Client: A histidine sits on a loop at the site this antibody Fv is modelled against, on the chemoreceptor glutamine deamidase CheD from Ohtaekwangia.

The target sequence is: MRIKMLNINEMDVSAEPVVYICYGLGSCIGLFLADRTKGLSGGVHIPLPHLSGPSEWKDAISLIDELLQAFQAGGSDLNTLRAKVTGGAQVYGNQVGIGTQNAAVVLKQLCDRKVYIAATDLGGTVSRTARYNSHSGELGFHS

The starting Fv is: VH: QVQLQESGPGLVKPSQTLSLTCTVSGDPRIVFFFNWIRQPPGKGLEYIGYIEDNGSTNYNPSLKSRVTISRDTSKNQFSLKLSSVTAADTAVYYCASLLGDYWGQGTLVTVSS VL: DVVMTQTPLSLPVTLGQPASISCKSSQSLVDEYGYTFLNWFQQRPGQSPKRLISLLSYRDSGVPDRFSGSGSGTDFTLKISRVEAEDVGVYYCWQDFYLPLTFGQGTKLEIK

Modelled complex:
């Protein structure tokens, strides 16, 4: 089974079995999508909720757009997608950091686009490494 | 689409425990952190505390000795308990998402003999 | 705790004229990425608060474009370019960077 590392801003969509890995999700979000009808899986590593103006960084809206467009190019309909979402940690004791904002924007974008959210593992104070197995649909963690 | 609804007794006697429940309907996974916020009649808003999906809580230090917030994920509910109430605890009580993008309608709790 | 101070506390405005509400925080609300964790809420009479603006300047869906937010790390402004009758209510700034979450005292906007 192929292993694919998704660094910040990176995405992939595959018709073949794959394990997607997002290392060290602090405030970042790992978003994983599956379409069992079309046999497609994909993922993306999202760093920021919003951007204004040009940047080397991408935001949640633009990355979700790119991921969904890649699924649609592969023949998916948005209503057959299942999402699993993880990350968005707040690693400081008395702060509500950008991780919470990331999670909120990603969840709202999925809901507004009618993408079914099958599972979440969001927030907390500890970063996590996510592993998504496209064959089993399983999302696992270690910190 | 998410809706939050507060429920519980509207009248509580002094020295008793105020107990409220917030029920989340629609897709509850969109709202993963939950606040309790209160507003005394004719006054401003006061943060009480929040609870995360994992059960971790944070309480306003001004209330922390009297506050317990808990979650029942099987019922899509979370609750507030405020012990040893006085007339100063009379307020409209709101549940809301942590970022304040979703609010319940609020419920008035009066503390009176 | 971060103290949020609003001015004015009472704001009578003529219909169709601009309005401006100031909010100051006792600490910077800016994170390492340059985001400012300052929000504006409207509470119409008898209603729950409704978020208008998040992260300093991002208008929520369905909020009219006559509402705008701006500021620096500790000084913030909500502007209404042309006040309409439906804008009557109390406006709160709210910081969501530090715990406990803290609110301004509110600004009551009324039509003259």
């Amino acid at each position: 089974m192929r292993i694919k590392m998704l660094n910040i801003n990176e995405m992939d969509v595959s018709a073949e079995p794959v394990v997607y890995i997002c290392y060290g999700l602090g405030s970042c979000i790992g978003l994983f999508l599956a379409d069992r009808t079309k046999g497609l899986s994909g993922g993306v590593h999202i760093p920021l909720p919003h951007l204004s103006g040009p940047s080397e960084w991408k935001d949640a809206i633009s990355l979700i757009d790119e991921l969904l467009q890649a699924f649609q190019a592969g023949g998916s309909d948005l209503n057959t997608l299942r999402a699993k979402v993880t990350g968005g940690a707040q690693v400081y004791g008395n702060q509500v950091g950008i991780g919470t904002q990331n999670a909120a924007v990603v969840l709202k974008q999925l809901c507004d686009r009618k993408v079914y959210i099958a599972a979440t593992d969001l927030g907390g104070t500890v970063s996590r490494t996510a592993r998504y197995n496209s064959h089993s649909g399983e999302l696992g963690f270690h910190s | 689409q998410v809706q939050l609804q507060e429920s519980g007794p509207g009248l509580v006697k002094p020295s008793q425990t105020l107990s409220l429940t917030c029920t989340v309907s629609g897709d509850p996974r969109i709202v993963f952190f939950f606040n309790w916020i209160r507003q005394p009649p004719g006054k401003g808003l006061e943060y009480i505390g929040y609870i995360e999906d994992n059960g971790s809580t944070n309480y306003n230090p001004s209330l922390k000795s009297r506050v317990t917030i808990s979650r029942d994920t099987s019922k899509n509910q979370f609750s507030l308990k405020l012990s040893s109430v006085t007339a100063a605890d009379t307020a409209v009580y709101y549940c809301a998402s942590l970022l304040g993008d979703y609010w319940g309608q609020g419920t008035l709790v009066t503390v009176s003999s | 705790d971060v103290v949020m101070t609003q001015t004015p506390l009472s704001l009578p405005v003529t219909l169709g004229q601009p309005a401006s509400i100031s909010c100051k925080s006792s600490q910077s609300l800016v994170d390492e990425y340059g985001y400012t964790f300052l929000n504006w809420f409207q509470q119409r009479p008898g209603q729950s608060p409704k978020r208008l603006i998040s992260l300093l300047s991002y208008r929520d869906s369905g909020v009219p474009d006559r509402f705008s937010g701006s500021g620096s790390g500790t000084d913030f402004t909500l502007k209404i370019s042309r006040v309409e009758a439906e804008d009557v209510g109390v406006y709160y700034c709210w910081q969501d960077f530090y715990l406990p979450l803290t609110f301004g005292q509110g600004t009551k906007l009324e039509i003259k």

Consultant: Every structure and binding outcome here is computed, not measured. Numbering runs sequentially along each chain, making that histidine His50. Antibody residues carry VH or VL; the rest belong to CheD. Each design builds on the template, meaning the best so far.

Client: What happens with VH Phe32 to Ile, VH Glu52 to Ser and VL Tyr58 to Gln?

Consultant: Computed binding holds about level, so the template stays. In CDR-H1, isoleucine keeps Leu107 and Leu122 but loses the ring's contacts with Thr100 and Ala103. In CDR-H2, serine drops a hydrogen bond to the Gly124 backbone. The CDR-L2 glutamine still rests against His50. New packing of VH Phe33 against Leu122 may offset the losses.

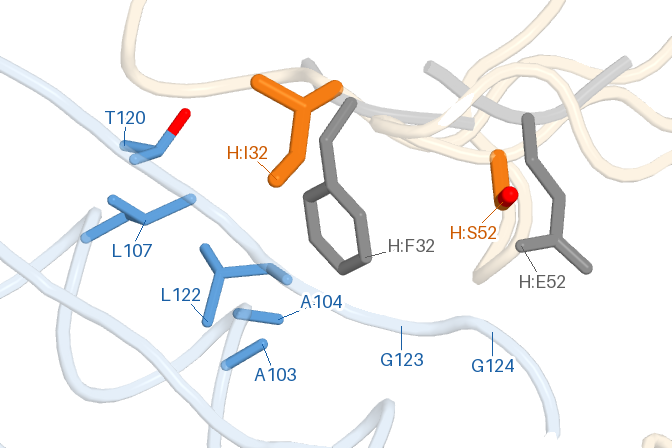
VH Phe32 to Ile and VH Glu52 to Ser, with old side chains gray, new ones orange, and target residues including Leu107, Leu122 and Gly124 blue. Each close-up shows one of several predicted models, with close polar atoms joined by dashes; a bond that most other predictions lack is treated as absent in the text.

Client: And VL Leu55 to Glu, VL Tyr58 to Phe and VL Phe97 to Met?

Consultant: Computed binding goes down sharply. In the template these residues meet Gln101, His50 and Gln95 respectively, but the variant cannot be placed reliably. Putting a charge where leucine packs could be costly, though no change is isolated.

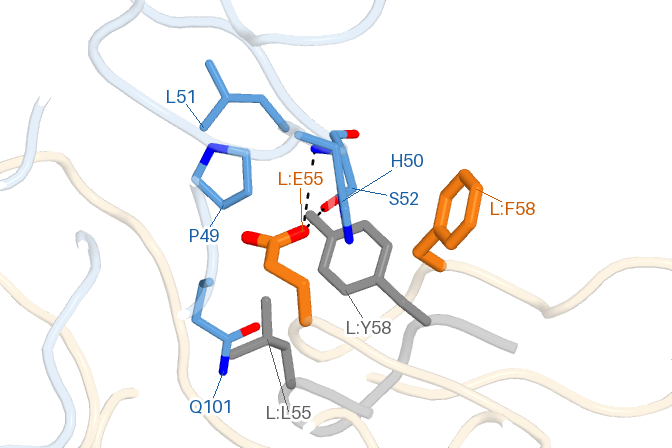
VL Leu55 to Glu and VL Tyr58 to Phe, with target His50 and Gln101.

Client: What about VL Tyr35 to Glu with VL Tyr98 to Phe?

Consultant: That design is predicted to bind more weakly. The CDR-L1 tyrosine lies against Leu48, Pro49 and Ile98 and hydrogen-bonds to the His50 backbone; glutamate keeps only Ile98. The CDR-L3 phenylalanine preserves contact with Gln95, so the likelier cause is trading a ring for a charge beside a nonpolar patch.

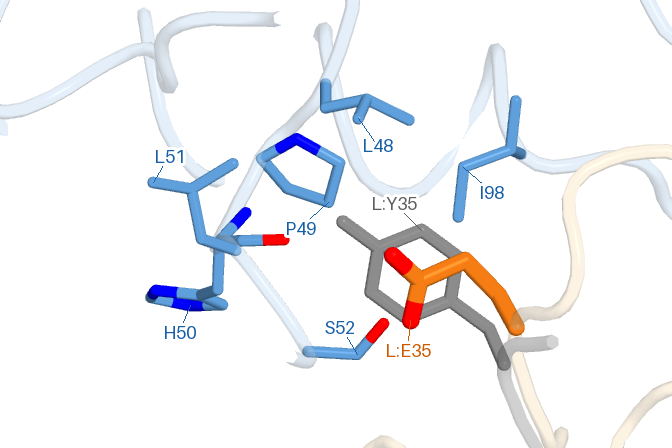
VL Tyr35 to Glu, with target Leu48, Pro49, His50 and Ile98.

Client: VL Tyr58 to Thr alone?

Consultant: Predicted binding is essentially unchanged. Threonine meets His50 as tyrosine does, suggesting that this contact needs no aromatic ring.

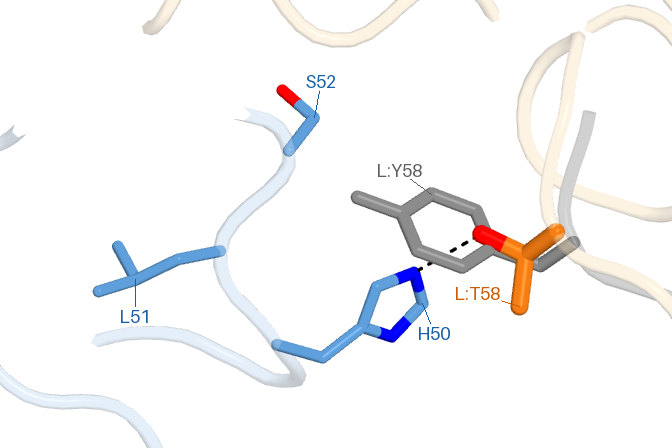
VL Tyr58 to Thr, with target His50, Leu51 and Ser52.

Client: How does VH Phe33 to Arg fare?

Consultant: Computed binding goes up, and this becomes the template. The CDR-H1 phenylalanine leans on Gly123, whereas arginine hydrogen-bonds to Thr100 on a helix. A long hydrogen-bond donor seems to suit that hydroxyl. Neighbors adjust too: VH Phe32 trades Leu107 for Gly123, and VH Arg29 bonds to the Ala118 backbone.

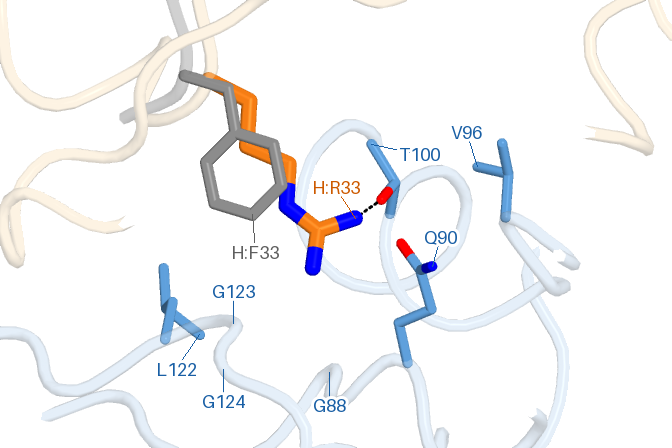
VH Phe33 to Arg, with target Thr100 and Gly123.

Client: What of VH Asp101 to Glu with VL Asp96 to Glu?

Consultant: Computed binding hardly moves, so neither is kept. Both lengthen a side chain while preserving its charge. The CDR-H3 glutamate just reaches Ala104, where aspartate has no lasting contact, and the CDR-L3 position grazes Val96 and Gln101 either way.

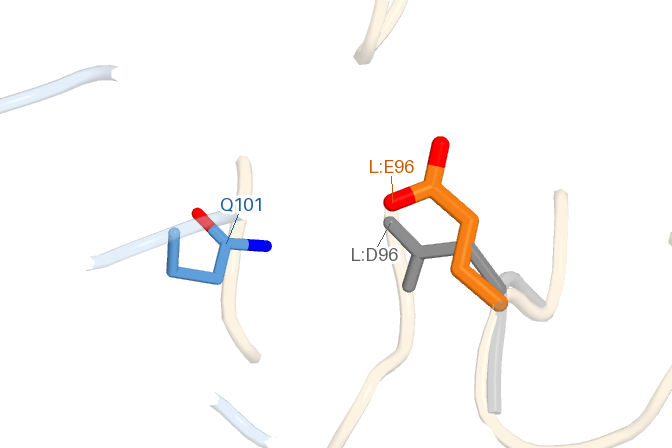
VL Asp96 to Glu, with target Gln101.

Client: And VH Arg33 to Asn, VH Leu99 to His and VL Tyr35 to Met?

Consultant: The Fv is predicted to bind more weakly. The shorter asparagine loses arginine's bond to Thr100. Methionine keeps tyrosine's nonpolar contacts but not its bond to the His50 backbone. In CDR-H3, histidine adds hydrogen bonds to Thr100 and Gln101 on top of the packing leucine provides, apparently without making up the difference.

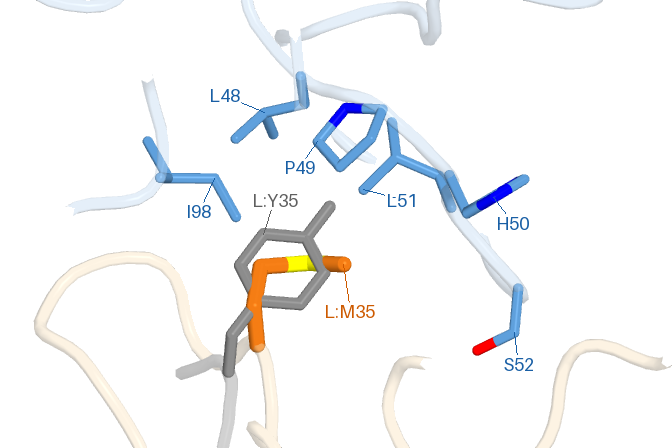
VL Tyr35 to Met, with target Leu48, Pro49, His50 and Ile98.

Client: What about VH Ile30 to Leu, VL Tyr33 to His and VL Asp96 to Val?

Consultant: Predicted binding stays about the same, as does the template. In CDR-H1, leucine covers Leu107 and Cys111 just as isoleucine does. The CDR-L1 histidine retains Leu48 but lets go of Ile98, and valine remains marginal, skimming only Val96.

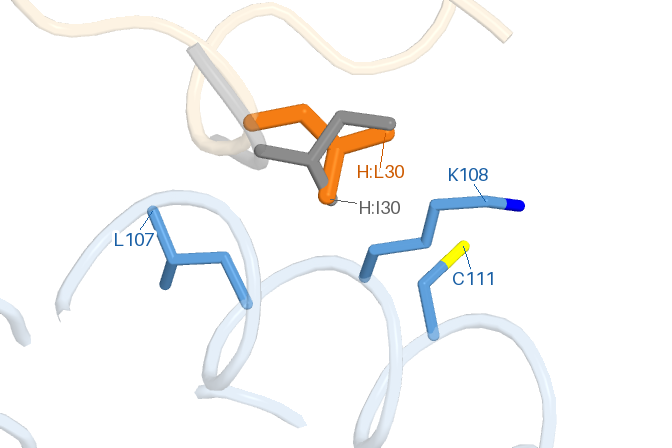
VH Ile30 to Leu, with target Leu107 and Cys111.

Client: Suppose VH Ile30 to Leu comes with VH Leu99 to Lys?

Consultant: Computed binding goes far down, and no dependable binding arrangement emerges. Since the first change is tolerated in the previous design, suspicion falls on lysine. Its charge may fit poorly where leucine nestles against Thr100 and Gln101.

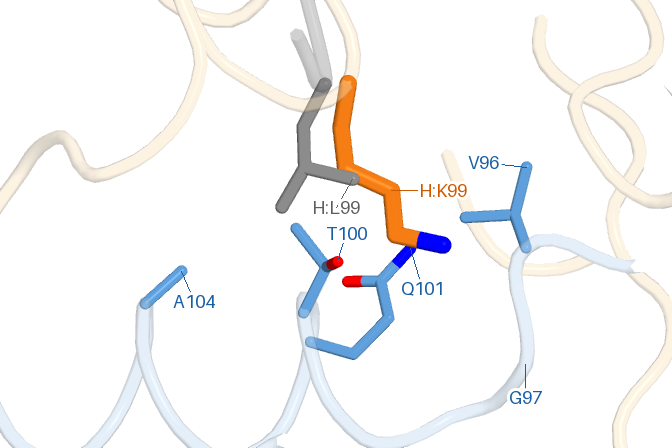
VH Leu99 to Lys, with the variant laid onto the earlier design's pose, beside target Thr100, Gln101 and Ala104.

Client: And VL Tyr35 to Thr, VL Leu99 to His and VL Leu101 to Val?

Consultant: This one is predicted to bind much more weakly, and it docks differently. Threonine merely brushes Arg131, leaving tyrosine's patch around Pro49. Both CDR-L3 positions lose touch with Val96, and the backbone bond between VL Leu99 and Asn94 disappears. With the whole Fv shifted, the effects cannot be separated.

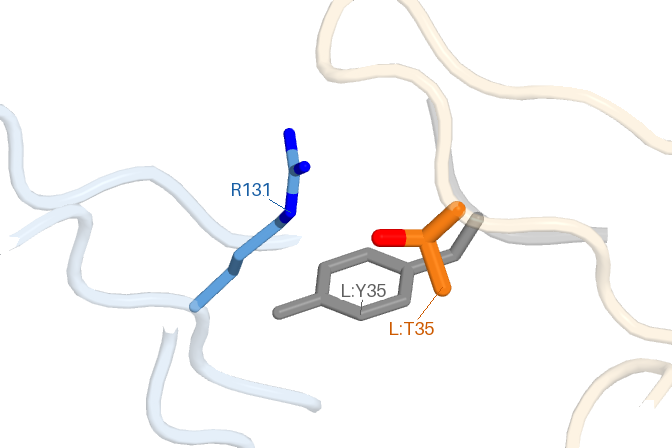
VL Tyr35 to Thr, with the old binder laid onto the new pose, beside target Arg131.

Client: What comes of VH Leu98 to Val, VL Tyr58 to Arg and VL Phe97 to Tyr?

Consultant: The design is predicted to bind more tightly, and all three enter the template. Arginine keeps the packing against His50 and adds a hydrogen bond to it. In CDR-L3, tyrosine preserves the backbone bond to Val96 while adding a hydrogen bond to Gln95 and contact with Gly97. The CDR-H3 valine settles against Thr100, which leucine only grazes. The new polar bonds plausibly help, but the credit belongs to the set.

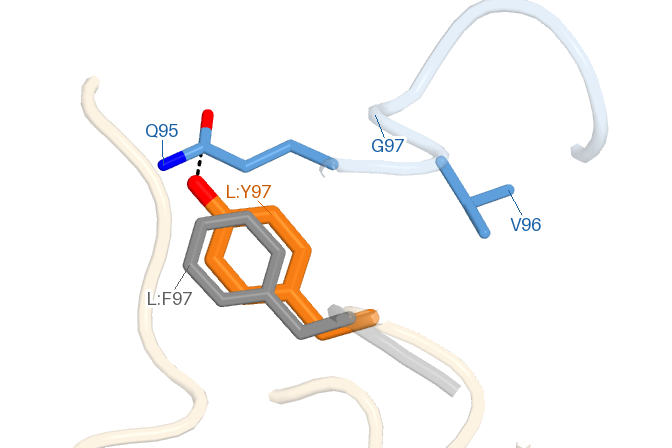
VL Phe97 to Tyr, with target Gln95, Val96 and Gly97.

Client: Then VL Arg58 to Leu with VL Asp96 to Ser?

Consultant: Computed binding goes down. Leucine still meets His50, but its side chain cannot hydrogen-bond. Serine gives up only a faint contact with Gln101, so arginine's lost bond is the more likely explanation.

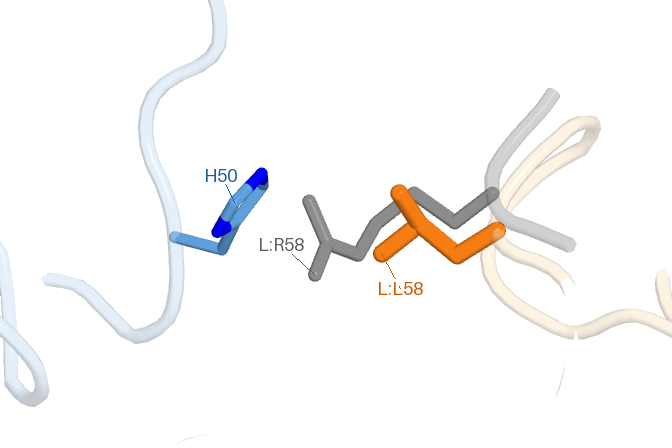
VL Arg58 to Leu, with target His50.

Client: How do VH Asp101 to Glu and VL Asp96 to Glu behave on this template?

Consultant: Here computed binding goes up, and both are carried forward. The VH glutamate newly grazes Lys108, perhaps with some charge attraction, while the VL glutamate skims only Val96. VH Arg33 gains packing against Thr100, but other helix contacts vanish. The contacts do not clearly explain why this pair helps now and not earlier.

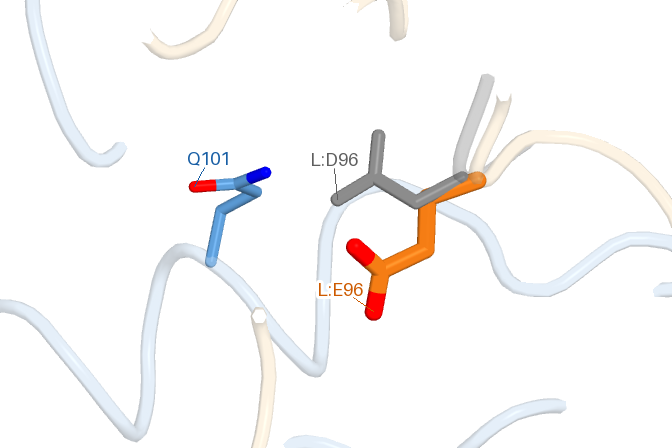
VL Asp96 to Glu, with target Gln101.

Client: And VH Tyr102 to Asp?

Consultant: It is predicted to bind more weakly. Neither side chain at this CDR-H3 position holds a contact with CheD, and VH Leu99 even regains Ala104, so the contacts leave the result unexplained. Tyrosine might support the loop's shape.

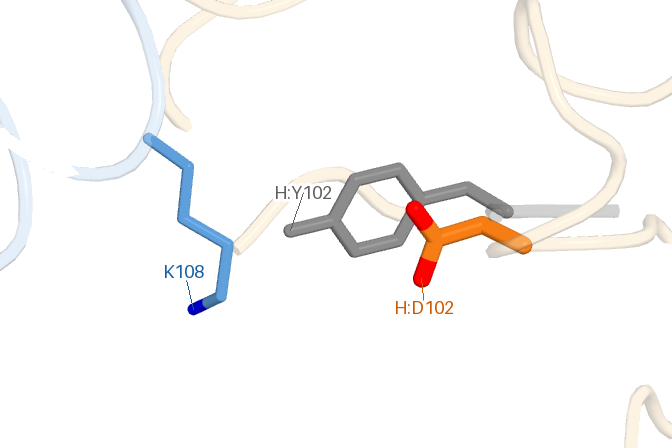
VH Tyr102 to Asp, with target Lys108.

Client: Which design is best overall?

Consultant: The one carrying VH Arg33, VH Val98, VH Glu101, VL Arg58, VL Glu96 and VL Tyr97. It is predicted to bind far more tightly than the start, with a confidently modelled interface.

Its sequence is: VH: QVQLQESGPGLVKPSQTLSLTCTVSGDPRIVFRFNWIRQPPGKGLEYIGYIEDNGSTNYNPSLKSRVTISRDTSKNQFSLKLSSVTAADTAVYYCASVLGEYWGQGTLVTVSS VL: DVVMTQTPLSLPVTLGQPASISCKSSQSLVDEYGYTFLNWFQQRPGQSPKRLISLLSRRDSGVPDRFSGSGSGTDFTLKISRVEAEDVGVYYCWQEYYLPLTFGQGTKLEIK

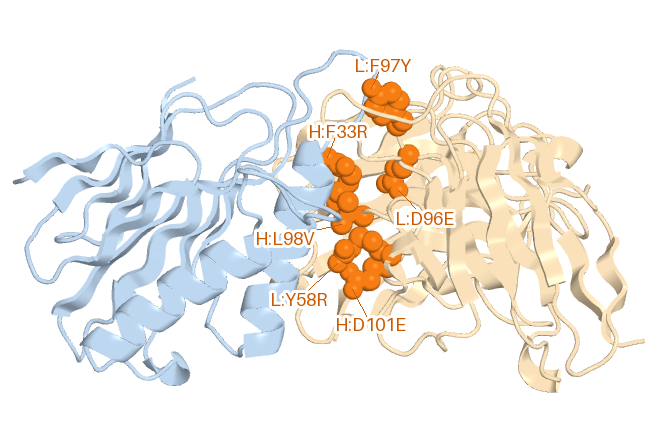
The whole final complex, with the target pale blue, the binder pale orange, and side chains that differ from the start as orange spheres.

Client: So what does this target want from a binder?

Consultant: The predictions favor side chains that both pack and hydrogen-bond: VH Arg33 at Thr100, VL Tyr35 at Pro49 and the His50 backbone, VL Arg58 at His50, and VL Tyr97 at Gln95. Only VH Arg33 shows its benefit as a lone change. Around these, they favor nonpolar packing from VH Ile30 at Cys111, VH Phe32 at Leu122, VH Leu99 at Thr100 and Gln101, and VL Leu99 at Val96, with CDR-L3 bonding backbone to backbone with Asn94 and Val96. The paired glutamates at the rim help only in some settings.

They argue against replacing VL Tyr35 or putting lysine at VH 99 or glutamate at VL 55, though that evidence comes from combined changes. They also disfavor aspartate at VH 102, even though that position makes no lasting contact with CheD.